Side-chain requirements of a nanobody directed at an MmcQ/YjbR family protein

The target is a DNA-binding protein of the MmcQ/YjbR family, and the binder is a 125-residue nanobody.

Target sequence: MHIEEYRDYCLSFPHTSEEFPFDEKTLVFKVAGKMFALTDVEEFGRVNLKCDPEEAIQLREQFPAVTAGYHMSKKHWNTVEVNGGVSDELIREWIKDSYDLVVQSLTKKLRGELGL

Starting nanobody sequence: EVQLLESGGGLVQPGGSLRLSCAASGFTFNEYLMSWVRQAPGKGPEWVSGIEEDGDATYYARSVKGRFTISRDNSKNTLYLQMNSLRAEDTAVYYCARALGLDELLEENLNRMYRGQGTLVTVSS

Predicted complex (target, then binder):
């Protein structure tokens, strides 16, 4: 998976945006102001995705390419090596799961206003 | 017990400089991302700057980049913020905070971060 493919897929979901909130290299994707994905644009090889805490542990045990969130809260975030032996299709599934998880955390009012 | 003690705040004119310090104890300082968070009167908390555990990477909000410098001395368990070219909009209580990761630096998590009592910075003519 290339960085452009990753970026385009993250932005394909409703009400998403991208920004560099921390430095010039950390590209963050948000839905309704909440972070669901990020990567380093200078050294693209790892992506951070939000994950259900129990599932996050299971994925780390199942996939060598999946580790606890690098520079992220390890309870809620996984790091995935994009060329680390998992398919692009599986990475896309995990991106969608992260997006859905964050959307589920929004208030009912906000979800209604955004059509989510 | 975790303690974070901020100091170095005060009254300064626009364009002036201040250096904030934060003495940390009760935890393994070099295992945490450290940050500065500020809260202006009547507003919610705002993330200012962050620094990785070993000091190799630094992070800044756009509003302060180029004017503020974060640093740490892991041998003294101390976090610093050098503030230059201060503006009236920088007036706030500044808090030293520890974080488990970059995700905790966003506004939605700032109220839940472990932080000290704060030090008041007032920028006024």
């Amino acid at each position: 998976m290339h960085i452009e493919e990753y970026r385009d897929y993250c932005l394909s979901f409703p009400h998403t945006s991208e920004e560099f909130p921390f430095d010039e290299k950390t590209l963050v994707f948000k839905v309704a102001g909440k972070m669901f994905a990020l990567t380093d644009v200078e050294e693209f090889g790892r992506v951070n995705l939000k994950c259900d805490p129990e599932e996050a542990i299971q994925l780390r045990e199942q996939f060598p390419a999946v580790t606890a969130g690098y520079h992220m809260s390890k309870k809620h975030w996984n790091t995935v090596e994009v060329n680390g032996g998992v398919s692009d299709e599986l990475i896309r599934e995990w991106i969608k799961d992260s997006y859905d998880l964050v959307v589920q955390s929004l208030t009912k009012k906000l979800r209604g206003e955004l059509g989510l | 017990e975790v303690q974070l003690l901020e100091s170095g705040g005060g009254l300064v004119q626009p364009g002036g400089s201040l250096r904030l310090s934060c003495a940390a104890s009760g935890f393994t300082f070099n295992e945490y991302l450290m940050s500065w968070v500020r809260q202006a009167p009547g507003k919610g908390p705002e993330w200012v700057s962050g620094i990785e555990e070993d000091g190799d990477a630094t992070y800044y909000a756009r509003s302060v980049k180029g004017r503020f410098t974060i640093s740490r001395d892991n041998s003294k368990n101390t976090l610093y913020l050098q503030m230059n070219s201060l503006r009236a909009e920088d007036t706030a209580v500044y808090y030293c905070a520890r974080a488990l990761g970059l995700d905790e630096l966003l506004e939605e998590n700032l109220n839940r971060m472990y932080r000290g009592q704060g030090t008041l910075v007032t920028v006024s003519s």

The site comprises two target loops, one bearing Phe22 and the other His71, Met72 and Ser73, together with strand residues including Met35 and Trp77. The nanobody meets it through CDR2, CDR3 and part of its framework. Numbering is sequential along each chain, and residues belong to the binder unless assigned to the target. All structures and binding effects are computed, not measured. Each variant derives from the best design so far, termed the parent sequence.

1. The p.Ala57Tyr/p.Tyr59Trp variant, set against the starting sequence, is predicted to be a much stronger binder. In CDR2, Ala57 has no stable contact, whereas Tyr57 lies against target His71. Trp59 keeps its predecessor's contacts with target Phe22 and Asp23 and also reaches that histidine. Added aromatic packing plausibly explains the gain, although neither edit is isolated. Both are carried forward.

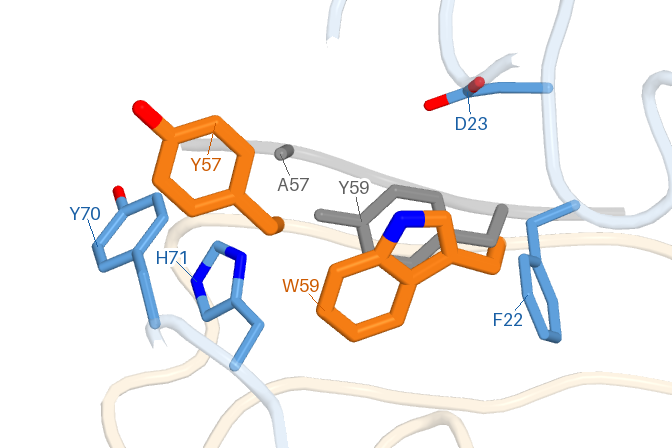
The p.Ala57Tyr/p.Tyr59Trp edits, with old side chains in gray, new ones in orange, and target Phe22, Asp23, Tyr70 and His71 in blue. Here and below, any dashes link polar atoms that lie close in one sampled model; the discussion ignores those that don't recur across predictions.

2. Judged against the parent sequence, p.Tyr57Asn/p.Leu106Ile confers diminished predicted binding. Asn57 still touches target His71, while in CDR3 Ile106 retains target Phe22 and Met35 but loses target Pro21. The smaller side chain at 57 or the altered branching at 106 may loosen the fit.

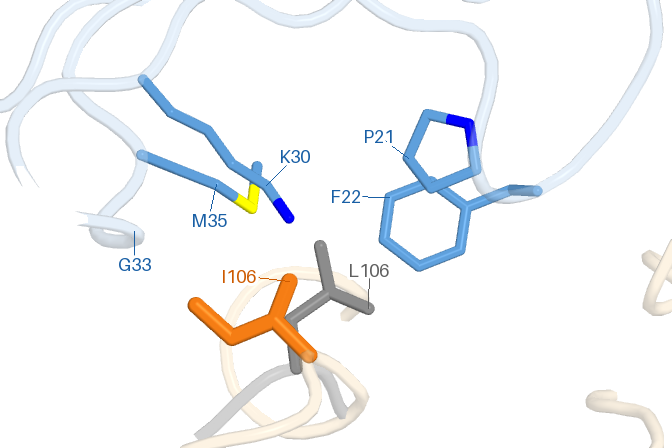
The p.Leu106Ile edit beside target Pro21, Phe22 and Met35.

3. Modelled binding after p.Trp59Thr/p.Leu102Arg is far worse than that of the parent sequence. Both original side chains rest against target Phe22 and His71, and the variant cannot be placed reliably. Removing a large ring and bringing charge into a largely nonpolar contact are both possible causes.

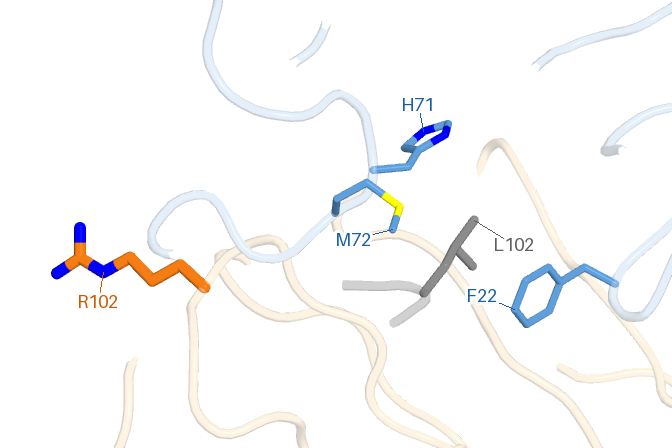
The p.Leu102Arg edit, overlaid on the parent pose, with target Phe22, His71 and Met72.

4. Computed binding strength for the p.Leu102Ile/p.Leu106Phe variant is much lower than for the parent sequence. Ile102 preserves the backbone hydrogen bond to target His71, but its packing shifts from that residue to target Met72. Phe106 keeps target Phe22 while losing target Pro21 and Met35. Despite a new hydrogen bond from Tyr57 to target Tyr70, hydrophobic side chains of the wrong shape appear insufficient at one or both positions.

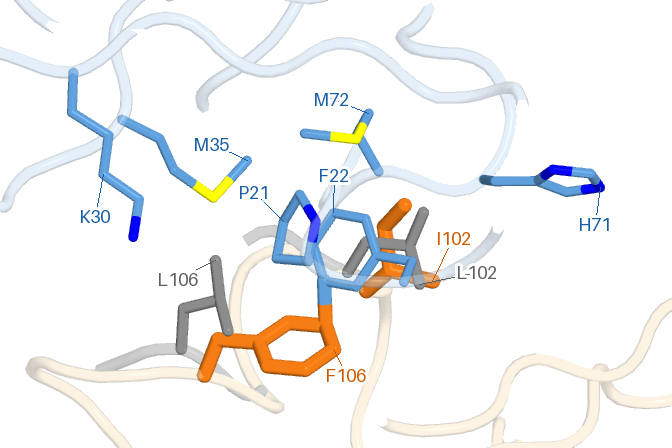
The p.Leu102Ile/p.Leu106Phe edits among target Pro21, Phe22, Met35, His71 and Met72.

5. Applied to the parent sequence, p.Gly101Gln/p.Leu105Ile is predicted to be severely detrimental. Gly101 only grazes target His71, Met72 and Ser73, and Leu105 leans on target Phe22. No dependable pose emerges for the variant, so crowding by glutamine or a changed CDR3 conformation remains conjecture.

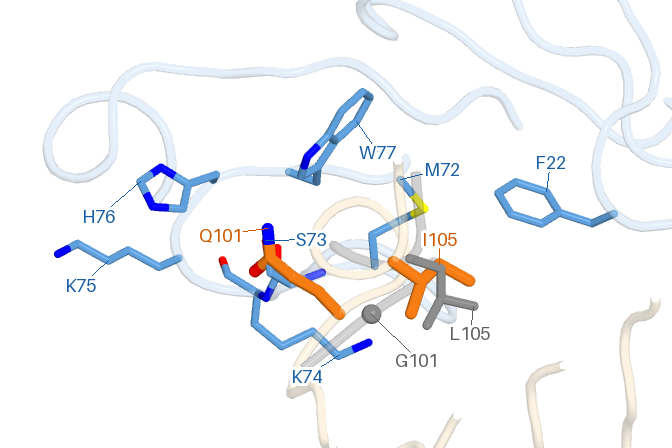
The p.Gly101Gln/p.Leu105Ile edits, overlaid on the parent pose, near target Phe22, Met72, Ser73 and Trp77.

6. The p.Asp56Ser/p.Asp103Glu variant, set against the parent sequence, is predicted to be a stronger binder. Position 56 has no persistent contact in either form. Glu103 keeps hydrogen bonds to target Trp77 and the target Ser73 backbone, gives up one to that serine's side chain, and reaches target Met35, plausibly through its extra methylene. Elsewhere, Tyr57, Arg62 and Leu100 gain hydrogen bonds to target Lys25, Phe20 and Ser73, respectively. Tyr60 loses its backbone bond to target Phe22, and Lys65 its salt bridge to target Glu24. The benefit may therefore be distributed across the interface. Both edits are retained.

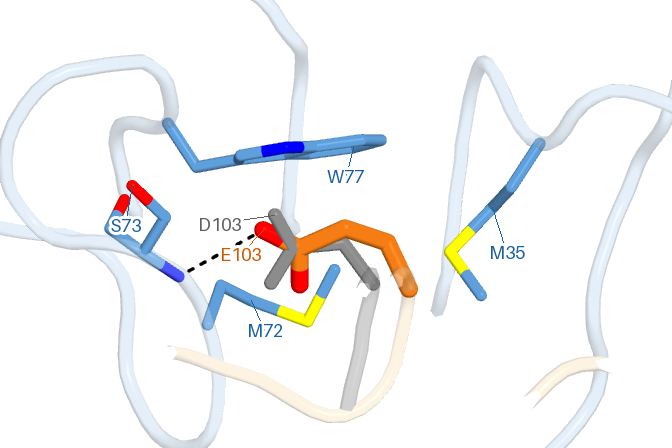
The p.Asp103Glu edit with target Met35, Met72, Ser73 and Trp77.

7. Judged against the new parent sequence, p.Leu102Val/p.Leu106Trp confers greatly diminished predicted binding. Both leucines touch target Phe22, and Leu106 also meets target Pro21, Lys30 and Met35. The variant's placement is uncertain, but valine may be too short, or tryptophan too bulky, for this surface.

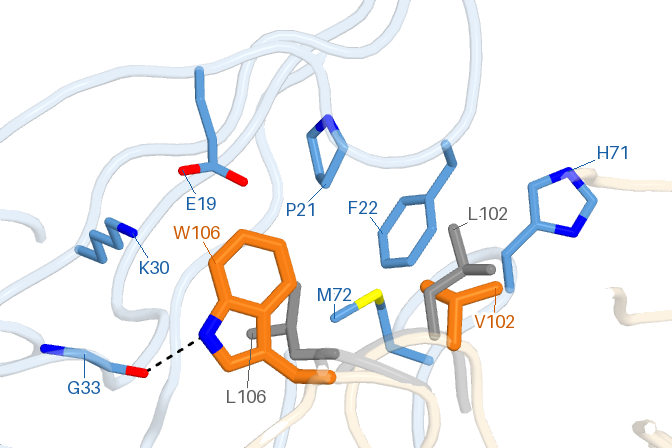
The p.Leu102Val/p.Leu106Trp edits near target Pro21, Phe22, Lys30 and His71.

8. Modelled binding after p.Ser56Gly/p.Tyr57Pro is about on par with that of the parent sequence. Position 56 still lacks a steady partner. Pro57 maintains contact with target His71 but forfeits the hydrogen bond to target Lys25, suggesting that this bond is dispensable. The parent sequence is kept.

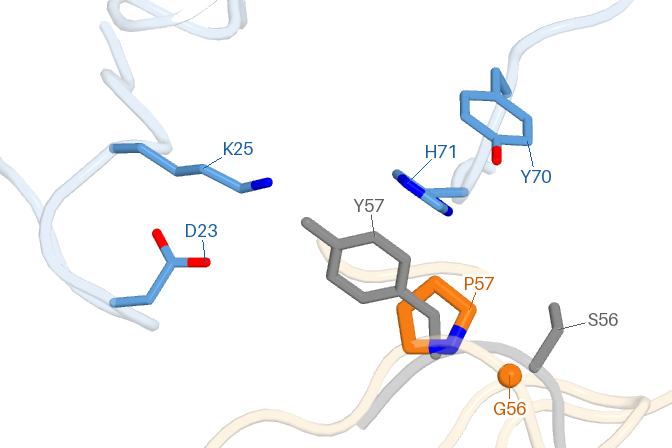
The p.Ser56Gly/p.Tyr57Pro edits with target Asp23, Lys25, Tyr70 and His71.

9. Computed binding strength for the p.Gly101Thr/p.Glu103Leu variant is far lower than for the parent sequence. No credible complex is obtained. Leucine cannot reproduce the carboxylate's hydrogen bonds to target Ser73 and Trp77, and threonine may crowd the target loop that glycine skims.

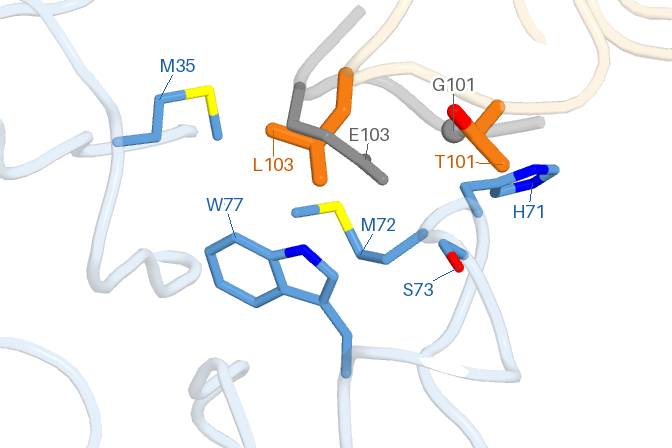
The p.Gly101Thr/p.Glu103Leu edits beside target Met35, Met72, Ser73 and Trp77.

10. Applied to the parent sequence, p.Leu100Tyr/p.Glu103Met is predicted to be strongly detrimental. Both original residues hydrogen-bond to the backbone of target Ser73, and the new contacts cannot be assigned with confidence. Methionine offers similar reach to glutamate without its carboxylate, a plausible cause, although the bulk of Tyr100 may contribute.

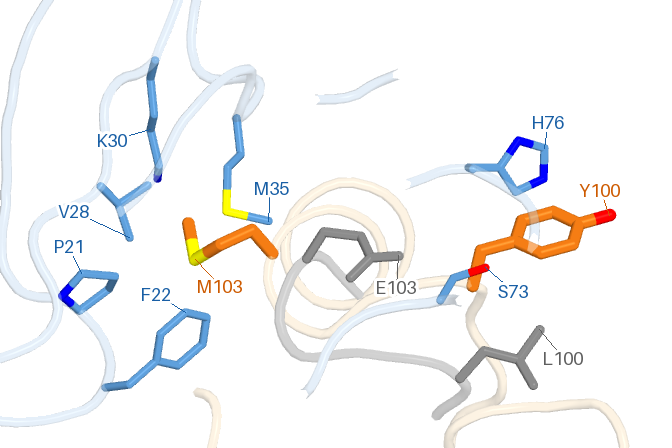
The p.Leu100Tyr/p.Glu103Met edits with target Phe22, Lys30, Met35 and Ser73.

11. The p.Leu100Phe/p.Glu103Asp variant, set against the parent sequence, is expected to be a weaker binder. Phe100 preserves both the packing and the backbone bond with target Ser73. Asp103 still touches target Met35 and Met72 but loses the hydrogen bonds to target Ser73 and Trp77, making the shorter acid the likelier cause.

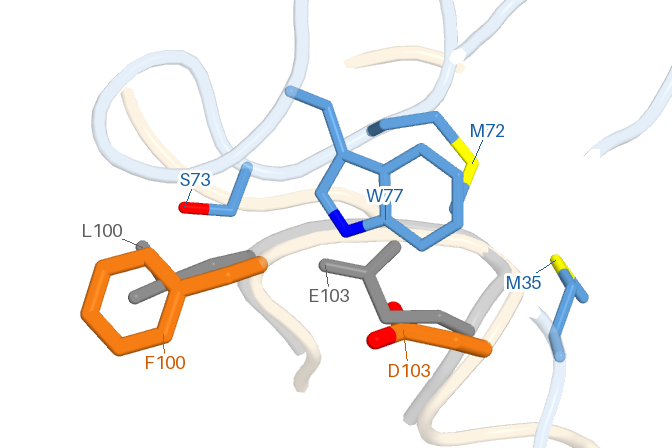
The p.Leu100Phe/p.Glu103Asp edits near target Met35, Met72, Ser73 and Trp77.

12. Judged against the parent sequence, p.Tyr57Thr/p.Glu103Asp confers diminished predicted binding. Thr57 touches target His71 without bonding to target Lys25. Here Asp103 does hydrogen-bond to target Ser73 and Trp77, but misses target Met35. Tyr60 regains its backbone bond, while the Arg62 and Leu100 hydrogen bonds disappear, as does a salt bridge from Glu108 to target Lys30. Aspartate seems too short to make all of glutamate's contacts at once.

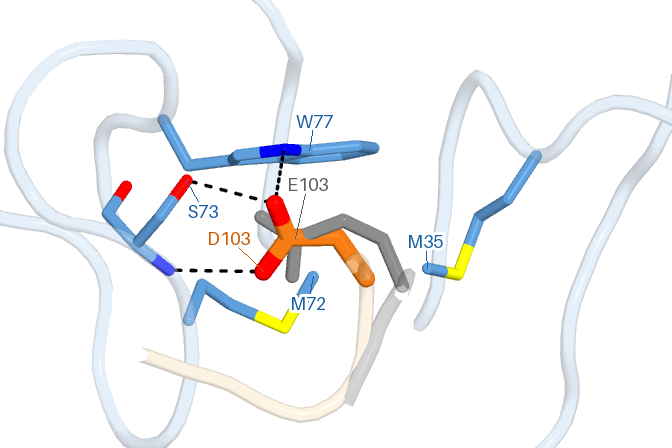
The p.Glu103Asp edit among target Met35, Met72, Ser73 and Trp77.

13. Modelled binding after p.Leu102Ile/p.Glu103Leu is much worse than that of the parent sequence. The variant has no well-defined pose, and each edit has already appeared in a strongly disfavored pair. Altered packing at target His71 may compound the loss of polar contacts with target Ser73 and Trp77.

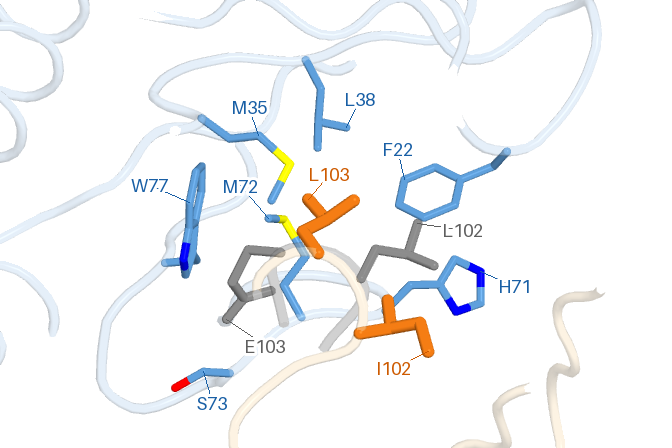
The p.Leu102Ile/p.Glu103Leu edits with target Phe22, His71, Ser73 and Trp77.

14. Computed binding strength for the p.Leu102Tyr/p.Glu108Arg variant is far below that of the parent sequence. Its binding geometry is unresolved. Tyrosine may not fit where leucine meets target Phe22 and His71, and arginine would replace the salt bridge to target Lys30 with a pairing of positive charges.

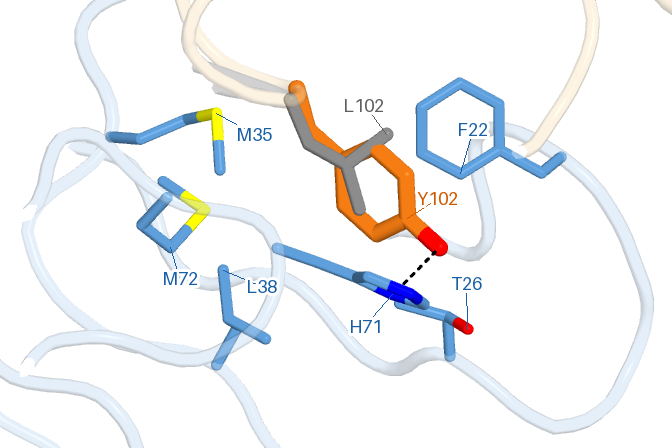
The p.Leu102Tyr edit beside target Phe22, His71 and Met72.

15. Applied to the parent sequence, p.Glu52Leu/p.Tyr57Thr is predicted to be roughly neutral. In CDR2, Leu52 exchanges a hydrogen bond to target His71 for packing against it. Thr57 also touches that histidine but lacks the bond to target Lys25, and Leu100 loses its backbone bond to target Ser73. The new nonpolar contact may offset these losses. Neither edit is retained.

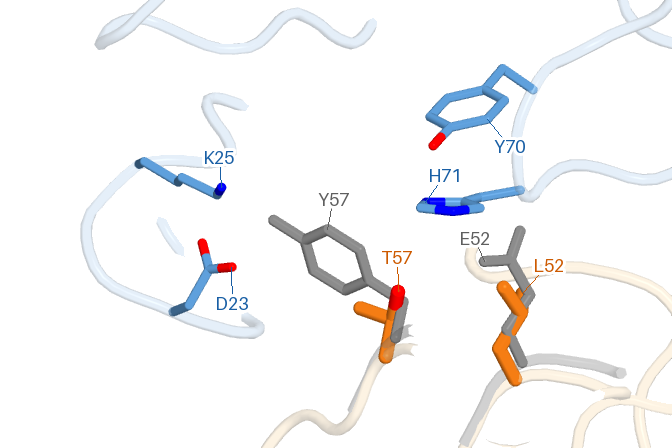
The p.Glu52Leu/p.Tyr57Thr edits near target Asp23, Lys25, Tyr70 and His71.

16. The p.Glu52Val/p.Trp59Tyr variant, set against the parent sequence, is predicted to be a stronger binder. Val52 rests against target His71, and Tyr59 takes over from Glu52 as that residue's hydrogen-bond partner while keeping all of tryptophan's packing partners. Tyr60 recovers its backbone bond to target Phe22. The edits may cooperate, since Tyr59 makes no such bond to the histidine in the starting design. Both are retained.

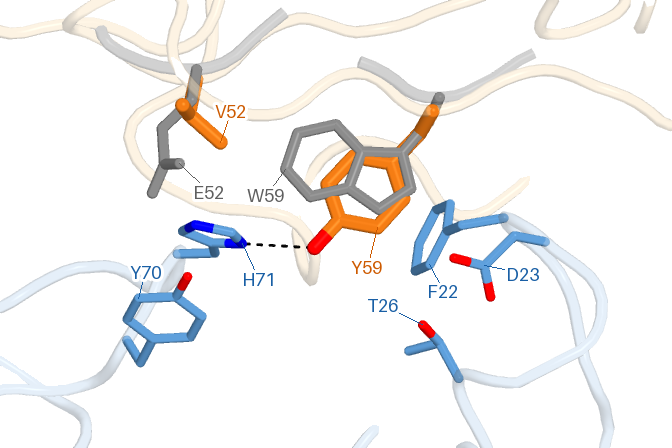
The p.Glu52Val/p.Trp59Tyr edits with target Phe22, Asp23 and His71.

Variant 16 is the best design overall. It differs from the start by p.Glu52Val/p.Asp56Ser/p.Ala57Tyr/p.Asp103Glu and is predicted to bind far better, with a confidently modelled interface.

Final nanobody sequence: EVQLLESGGGLVQPGGSLRLSCAASGFTFNEYLMSWVRQAPGKGPEWVSGIVEDGSYTYYARSVKGRFTISRDNSKNTLYLQMNSLRAEDTAVYYCARALGLEELLEENLNRMYRGQGTLVTVSS

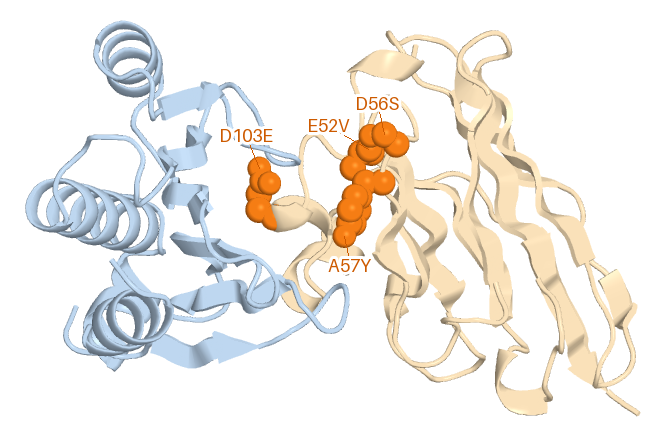
The final complex, with the target in pale blue, the binder in pale orange and side chains that differ from the start as orange spheres.

The predictions favor a binder that encloses target Phe22 and His71. Trp47, Tyr59, Leu102, Leu105 and Leu106 surround the phenylalanine, while Val52, Tyr57, Tyr59 and Leu102 meet the histidine, and Tyr60 and Leu102 add backbone hydrogen bonds. In CDR2, the preferred combination is a small nonpolar residue at 52 with tyrosine at 59, and positions 56 and 57 allow some variation.

CDR3 appears less tolerant, although paired edits leave individual contributions uncertain. The predictions favor leucine at 100, 102, 105 and 106, glycine at 101, glutamate at 103 to span target Met35, Ser73 and Trp77, and an acid at 108 facing target Lys30. They argue against reshaping the leucines around target Phe22, adding a side chain at 101, shortening or neutralizing Glu103, and placing positive charge at 102 or 108.